Researcher: The starting design is a 66-residue minibinder against an Activator of Hsp90 ATPase homologue 1/2-like C-terminal domain-containing protein from Carnobacteriaceae.

Target sequence: MLAEIKRSNDETVAEFHRDFPYPIEEVWTMLTDNDHLVKWFSELKIQELTEGGKLLFDMGNGSYEEMTITEVKIPTVWEFTWDENLIRFNLSENAEGTHLVLKEYMKEVTEHTARDIAGWHVCLDVISLLLANKTIENRQDKWEKVYPEYKKQLTK

Starting design: MSEEERRRELRREFRRRMLPLPGRPGHLLRVFGIGRYVALSEEERRIVREVFLEVREEVEEERRRR

Modelled complex:
């Protein structure tokens, strides 16, 4: 399911909605436990899961770049900086399991915005497969299928 | 596209994005984009890192000469 892109005078928000037939604690662990996180976003590592803590991006050359965790409410809210943007996960319980909302808040749409949104789309697809104990398929192929859709949506 | 053409395009892009910054040139993920970077192969990431570091050094040196 594609994100809904909402534009206003001061910001653009990409908003994903996903439903998982699993308990909220299981989904939260998939998002925030490093042994699970690495499976859907291999470069990321949480240094400390708290407001003001750091989310580390492994550069592959022995160094890390840092993002700041701006809010944590266990097991419902995890928010952090993402370049000039913010990423916010929000989990809620429903009758069928867990509803996930992922938002990216952007002040500026750039030539790279569609690539970034497509990246998060694939991350959510991978999370769904991992929760179902399924094999992770070629991520690049998945990304290549969704990227044109986001590019088209952003050039309207 | 050849590797040389890709490096040349990256150099132009990184200079365009770093030169307007009044202070430090910025770090790789801010200049290049995290979502963009994670979509690359390992070989492509190496090229991006190499070109980024080369351009950053050039821009920092240019600023020291003032």
């Amino acid at each position: 399911m594609l994100a809904e892109i909402k534009r206003s005078n001061d910001e653009t928000v990409a908003e994903f909605h996903r439903d998982f037939p699993y308990p909220i604690e299981e989904v939260w662990t998939m998002l925030t436990d490093n042994d699970h996180l690495v499976k859907w976003f291999s470069e990321l590592k949480i240094q400390e899961l708290t407001e003001g803590g750091k989310l580390l991006f492994d550069m592959g050359n022995g160094s890390y770049e840092e993002m700041t965790i701006t809010e944590v409410k266990i097991p419902t809210v995890w928010e952090f900086t993402w370049d000039e943007n913010l990423i916010r996960f929000n989990l809620s319980e429903n009758a069928e399991g867990t509803h996930l909302v992922l938002k990216e808040y952007m002040k500026e749409v750039t030539e790279h915005t569609a690539r970034d949104i497509a990246g998060w789309h694939v991350c959510l697809d991978v999370i769904s497969l991992l929760l179902a104990n399924k094999t992770i398929e070629n991520r690049q192929d998945k990304w290549e299928k969704v990227y044109p859709e986001y590019k088209k949506q952003l050039t309207k | 596209m050849s590797e040389e053409e890709r490096r040349r395009e990256l150099r132009r892009e990184f200079r365009r994005r770093m030169l307007p910054l009044p202070g430090r040139p910025g770090h790789l993920l801010r200049v290049f984009g995290i979502g963009r970077y994670v979509a690359l192969s390992e070989e492509e990431r190496r090229i991006v890192r190499e070109v980024f570091l080369e351009v950053r050094e050039e821009v920092e040196e240019e600023r020291r000469r003032r």

How does the binder sit?

Modeller: Every structure and outcome here is computed, with effects judged by comparing predicted interfaces rather than by measurement. The binder's second and third helices lay Leu28, Leu29, Ile34, Tyr37 and Val38 across a hydrophobic patch of target Phe41, Phe57, Met59 and Trp82. Binder Gly35 makes a backbone hydrogen bond to target Asp116. Around them, binder Arg17, Arg30 and Arg45 form salt bridges with target Glu111, Glu84 and Glu43, respectively.

Researcher: With that as the parent sequence, what does changing the binder by Arg17→Lys + Leu29→Ile + Val38→Ile do?

Modeller: It scores about level, so the parent sequence stays. In the first helix, Lys17 loses arginine's bonds to target Glu111 and His112. Ile29 gives up target Phe57 and Glu65, while Ile38 trades Phe57 for Gly119 and Cys123.

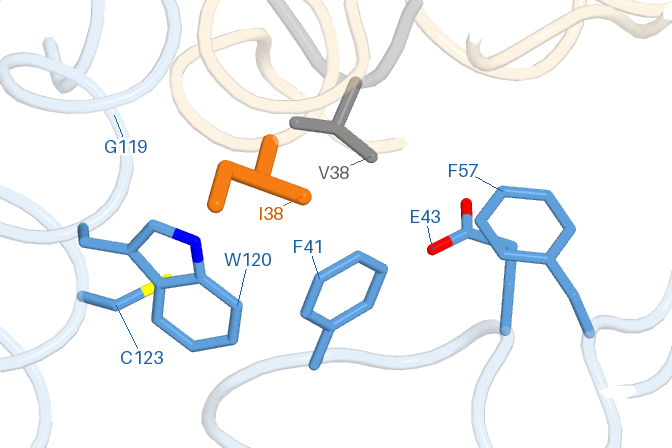
Val38→Ile near target Phe41, Gly119 and Cys123, with the old side chain gray, the new one orange and target residues blue. In every panel, a dashed line is a polar contact in that particular model; a bond that most other predictions lack is treated as absent in the text.

Researcher: What about Arg16→His + Gly35→Ala + Arg36→Lys?

Modeller: The modelled interface deteriorates. Originally, Arg16 has no lasting contact, Gly35 bonds to target Asp116, and Arg36 lies against the similarly charged target Arg115. The variant cannot be placed reliably, so crowding from the added methyl at 35 is only a possibility.

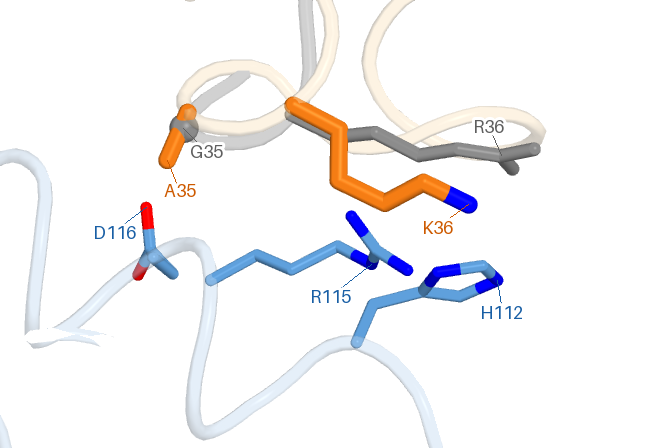
Gly35→Ala + Arg36→Lys overlaid on the parent sequence's pose, beside target His112, Arg115 and Asp116.

Researcher: And Leu29→Arg + Gly35→Tyr + Arg45→Tyr?

Modeller: This is a poorer predicted binder, with an uncertain placement. It puts a charge where leucine meets target Phe57, adds a large ring at 35, and removes the fourth-helix charge that pairs with target Glu43. Any of these could contribute.

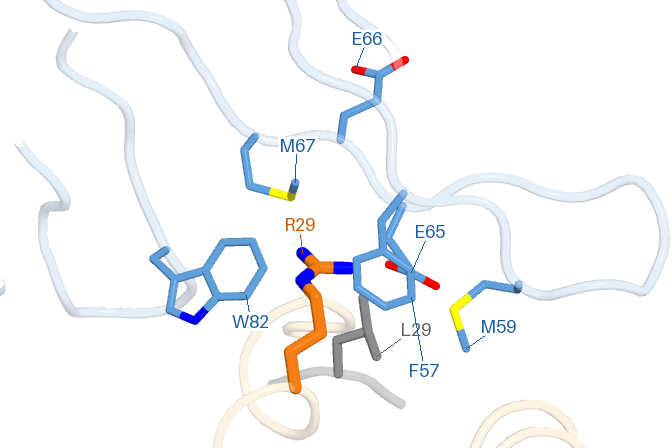
Leu29→Arg with target Phe57, Glu65 and Trp82.

Researcher: How does Leu29→Phe + Arg30→Met + Ala39→Asp fare?

Modeller: It underperforms in silico. No dependable pose emerges, but methionine cannot keep Arg30's salt bridge to target Glu84, and aspartate may be costly to bury where Ala39 touches target Trp143.

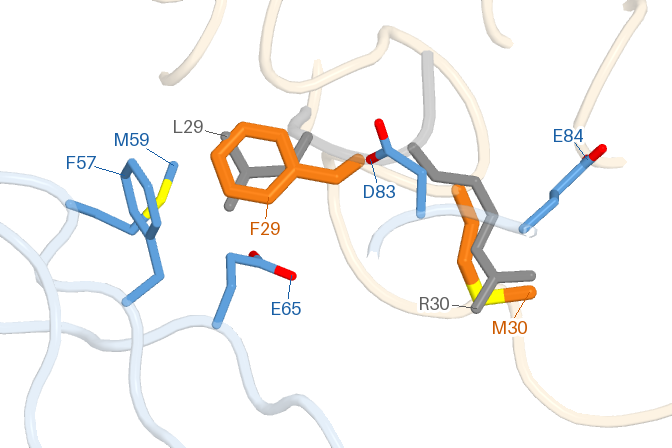
Leu29→Phe + Arg30→Met with target Phe57, Asp83 and Glu84.

Researcher: What happens with His27→Asn?

Modeller: The prediction is essentially unchanged. Histidine in this binder loop hydrogen-bonds to target Glu65, whereas asparagine only grazes it, which suggests that bond is dispensable. The change is not kept.

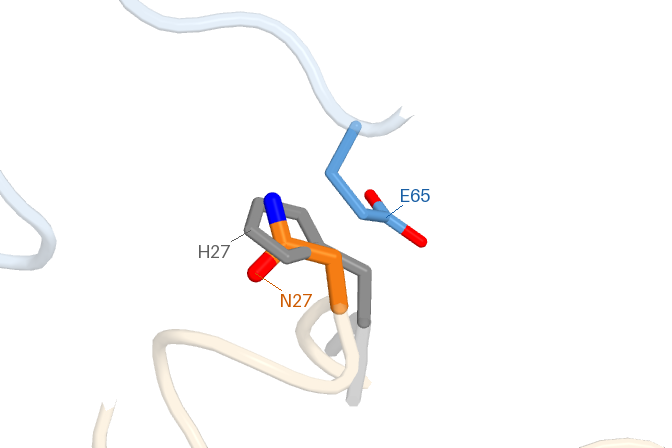
His27→Asn beside target Glu65.

Researcher: And Glu13→Tyr + Leu28→Asn + Gly35→Gln?

Modeller: That scores below the parent sequence. Glu13 has no regular partner, but Leu28 rests on target Met59, a greasy contact that polar asparagine should suit less. Glutamine also adds bulk near target Asp116. These remain inferences, since the new arrangement is unresolved.

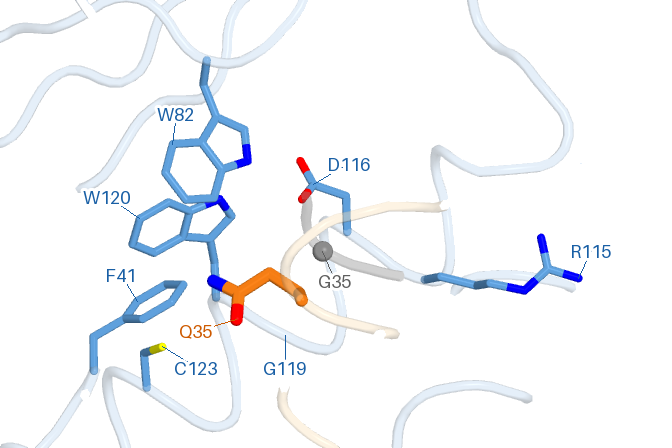
Gly35→Gln among target Trp82, Asp116, Gly119 and Trp120.

Researcher: What comes of Ile34→Val + Ala39→Gln + Arg45→His?

Modeller: A poorer predicted binder results, without a trustworthy pose. Valine shortens the side chain lying on target Phe57 and Trp82, glutamine brings a polar group toward target Trp143, and histidine probably forfeits the salt bridge to target Glu43. The trial cannot separate these effects.

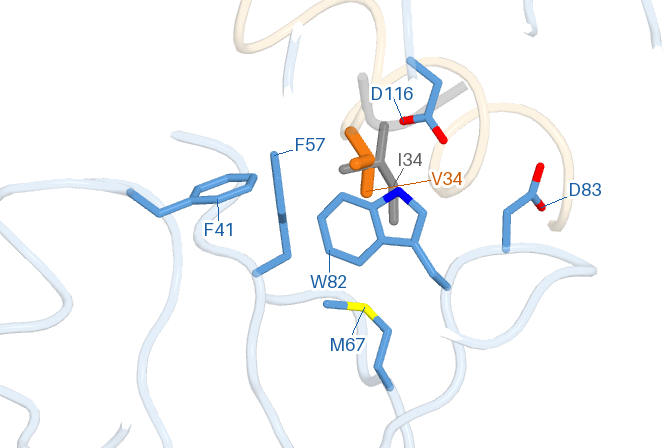
Ile34→Val superimposed on the parent sequence's pose, with target Phe41, Phe57 and Trp82.

Researcher: How about Arg17→Tyr?

Modeller: It performs about the same in silico and is not carried forward. Tyrosine still leans on target His112, but loses the hydrogen bond there and the salt bridge to target Glu111. Ring packing may compensate, or those bonds may matter little.

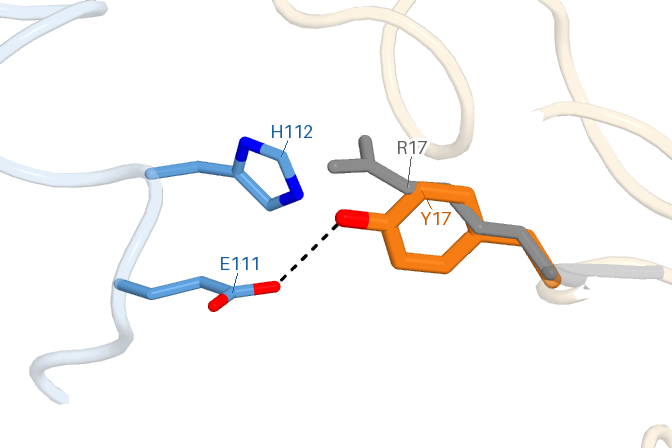
Arg17→Tyr near target Glu111 and His112, with the old binder laid onto the new pose.

Researcher: What does Ala39→Val do?

Modeller: The modelled interface improves, and this becomes the parent sequence. At the end of the third helix, alanine reaches only target Trp143, while valine also meets target Arg139 and Gln140. Its extra methyl groups plausibly fill space beside the indole ring and the carbon stems of those polar residues.

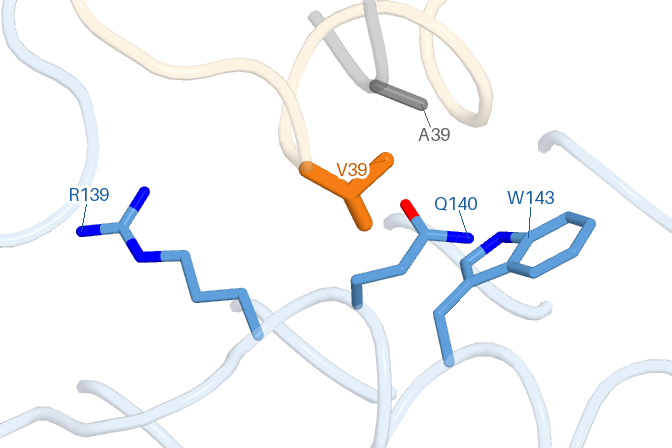
Ala39→Val with target Arg139, Gln140 and Trp143.

Researcher: And Arg17→Lys + His27→Thr + Leu29→Ile?

Modeller: It scores far above the parent sequence, and all three changes carry forward. Lys17 keeps the salt bridge to target Glu111 but leaves His112. Thr27 retains contact with target Glu65 and adds a hydrogen bond to Asp83. Position 29 moves from target Phe57 and Trp82 to Trp82 and Asp83. Elsewhere, binder Leu53 reaches target Ser63, and binder Glu42 nears the like-charged target Glu43.

Researcher: Can the changes be told apart?

Modeller: Not cleanly. The threonine bond is an appealing explanation, as Lys17 and Ile29 bring no gain in the first trial, but that variant also carries Ile38 and lacks Val39.

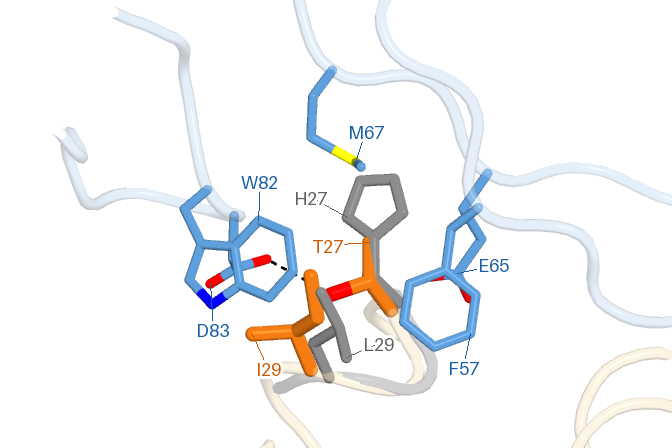
His27→Thr + Leu29→Ile with target Glu65, Trp82 and Asp83.

Researcher: What follows from Phe32→Asp + Gly35→Ser + Tyr37→Phe?

Modeller: It is a far poorer predicted binder, with no settled placement. Phenylalanine lacks the hydroxyl of Tyr37, which in the parent sequence hydrogen-bonds to target Glu43. Serine adds a side chain near target Asp116, and aspartate puts a charge where Phe32 skims target His112. Which matters most is unclear.

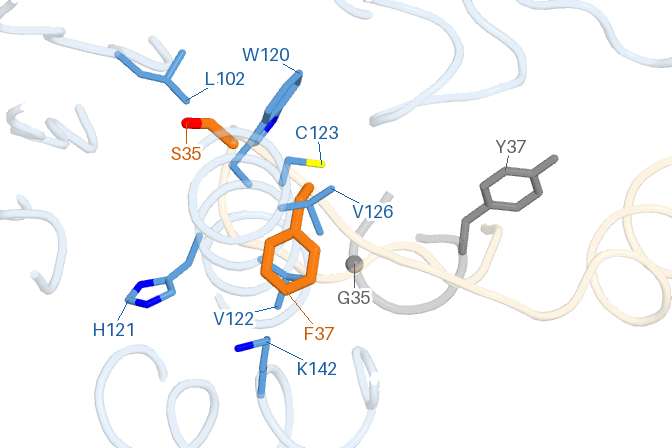
Gly35→Ser + Tyr37→Phe overlaid on the parent sequence's pose, with target Trp120, Val122 and Cys123.

Researcher: How does Arg30→Asn + Ile34→Asn + Gly35→Val compare?

Modeller: The modelled interface deteriorates sharply. Asn30 hydrogen-bonds to target Asp83 but loses the Glu84 salt bridge. Asn34 keeps only Trp82 of isoleucine's target partners, dropping Phe41 and Asp116. Val35 preserves the backbone bond and nestles against target Trp82, Gly119 and Trp120, while binder Val38 loses target Gly119. A side chain can therefore fit at 35, though perhaps at its neighbours' expense.

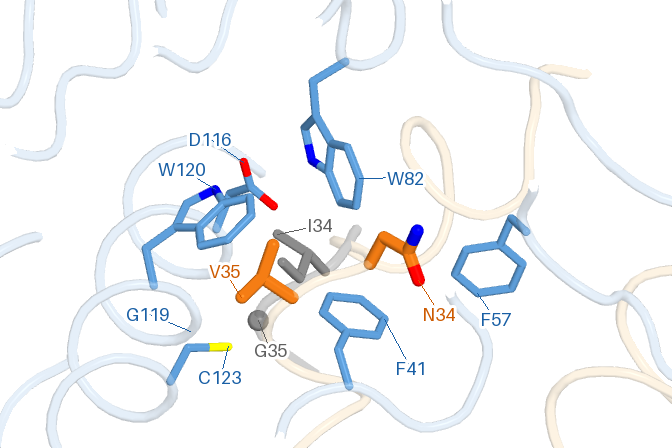
Ile34→Asn + Gly35→Val among target Phe41, Trp82, Asp116 and Trp120.

Researcher: What about Val31→Lys?

Modeller: It underperforms heavily in silico. Either side chain at this second-helix position merely brushes target His112, so local contacts do not explain it. The binder shifts, however: Thr27 loses its bond to target Asp83, Ile34 its packing against target Asp116, and Leu53 its contact with target Ser63. Valine may help seat the helix.

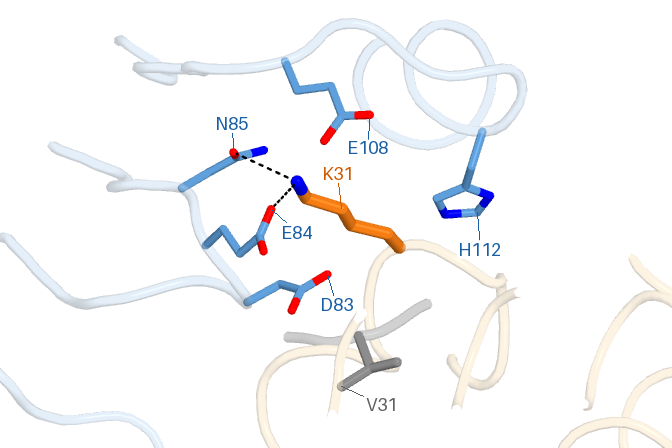
Val31→Lys near target Asp83, Glu84 and His112, with the old binder laid onto the new pose.

Researcher: And Thr27→Lys + Val38→Ile?

Modeller: The pair scores far below the parent sequence. Long, flexible lysine may fail to reproduce threonine's bond to target Asp83, and isoleucine may overfill Val38's site against target Phe41, Gly119 and Cys123. The pose is too uncertain to decide.

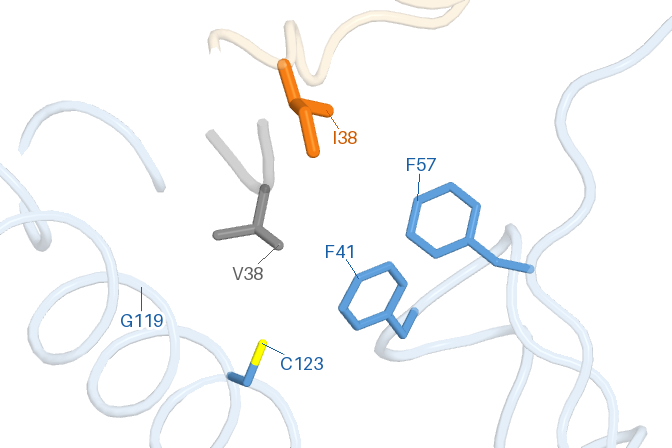
Val38→Ile superimposed on the parent sequence's pose, with target Phe41, Gly119 and Cys123.

Researcher: What happens with Ile29→Met + Gly33→Tyr + Val39→Glu?

Modeller: This makes a much poorer predicted binder, whose contacts cannot be read reliably. Methionine replaces a branched residue against target Trp82 and Asp83, tyrosine may strain the loop near target Asp116, and glutamate puts a charge where valine meets target Trp143. Any attraction to target Arg139 seems insufficient to rescue the combination.

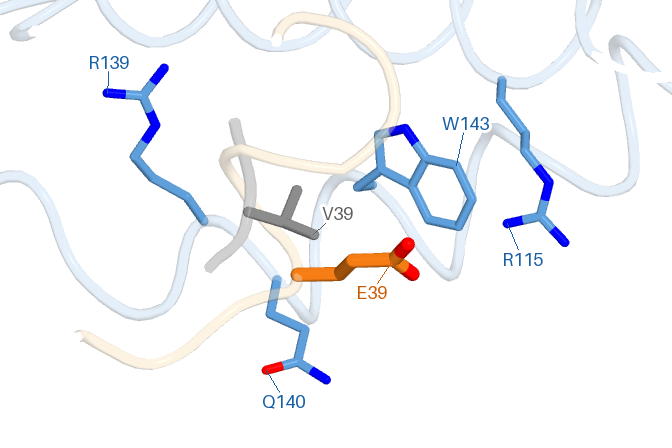
Val39→Glu with target Arg115, Arg139, Gln140 and Trp143.

Researcher: How does Phe32→Tyr + Leu40→Met fare?

Modeller: It outperforms the parent sequence in silico, and both changes are kept. Their own contacts do not explain why: Tyr32, like phenylalanine, only grazes target His112, and loop position 40 has no consistent partner before or after. The effect may be indirect, since binder Ile34 gains target Gly119 and binder Arg36 gains target Trp143, although binder Lys17 also approaches the positive target Arg115.

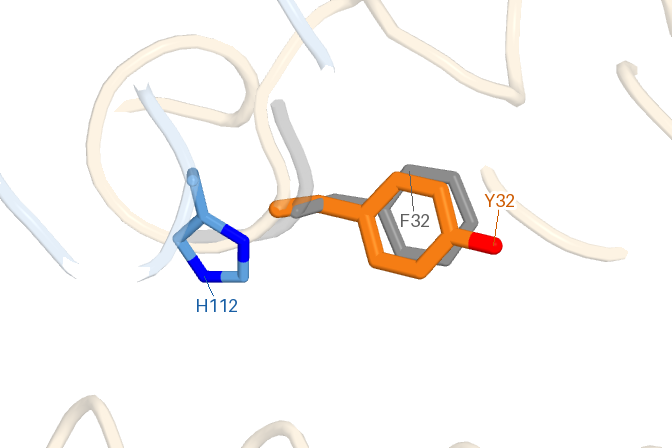
Phe32→Tyr beside target His112.

Researcher: Which design comes out best overall?

Modeller: The one carrying Arg17→Lys + His27→Thr + Leu29→Ile + Phe32→Tyr + Ala39→Val + Leu40→Met. It scores far above the start, with a confidently predicted interface.

Final sequence: MSEEERRRELRREFRRKMLPLPGRPGTLIRVYGIGRYVVMSEEERRIVREVFLEVREEVEEERRRR

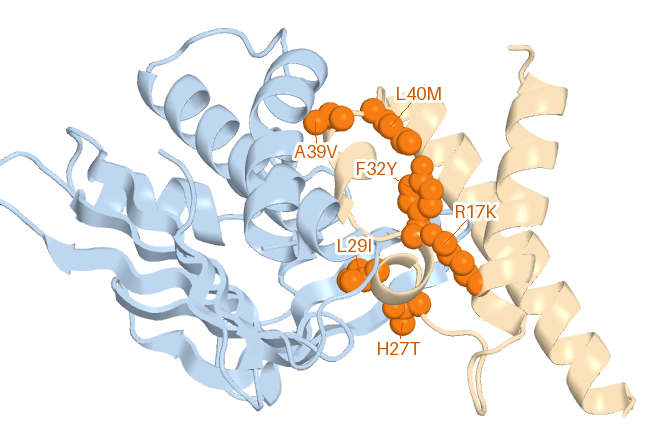
The whole final complex, with the target pale blue, the binder pale orange and side chains that differ from the start as orange spheres.

Researcher: So what does this target want from a binder?

Modeller: The predictions favor a closely fitted hydrophobic centre. Binder Leu28 covers target Phe57 and Met59, binder Ile29 and Ile34 meet target Trp82, and binder Val38 sits against target Phe41 and Cys123. The clearest single gain is a small, branched, nonpolar residue at binder position 39, against target Arg139, Gln140 and Trp143.

Around that centre, they favor partners for the target's acidic residues: hydrogen-bond donors at binder 27 and 37 for Asp83 and Glu43, and positive side chains at binder 30 and 45 for Glu84 and Glu43. Position 17 appears more tolerant.

They also favor keeping binder Gly35 and Val31. Every variant replacing that glycine underperforms, though always alongside other changes, while lysine at 31 is enough alone for a large predicted loss. Polar or charged replacements at 28, 29, 34 and 39 look best avoided too, on the weaker evidence of combined changes.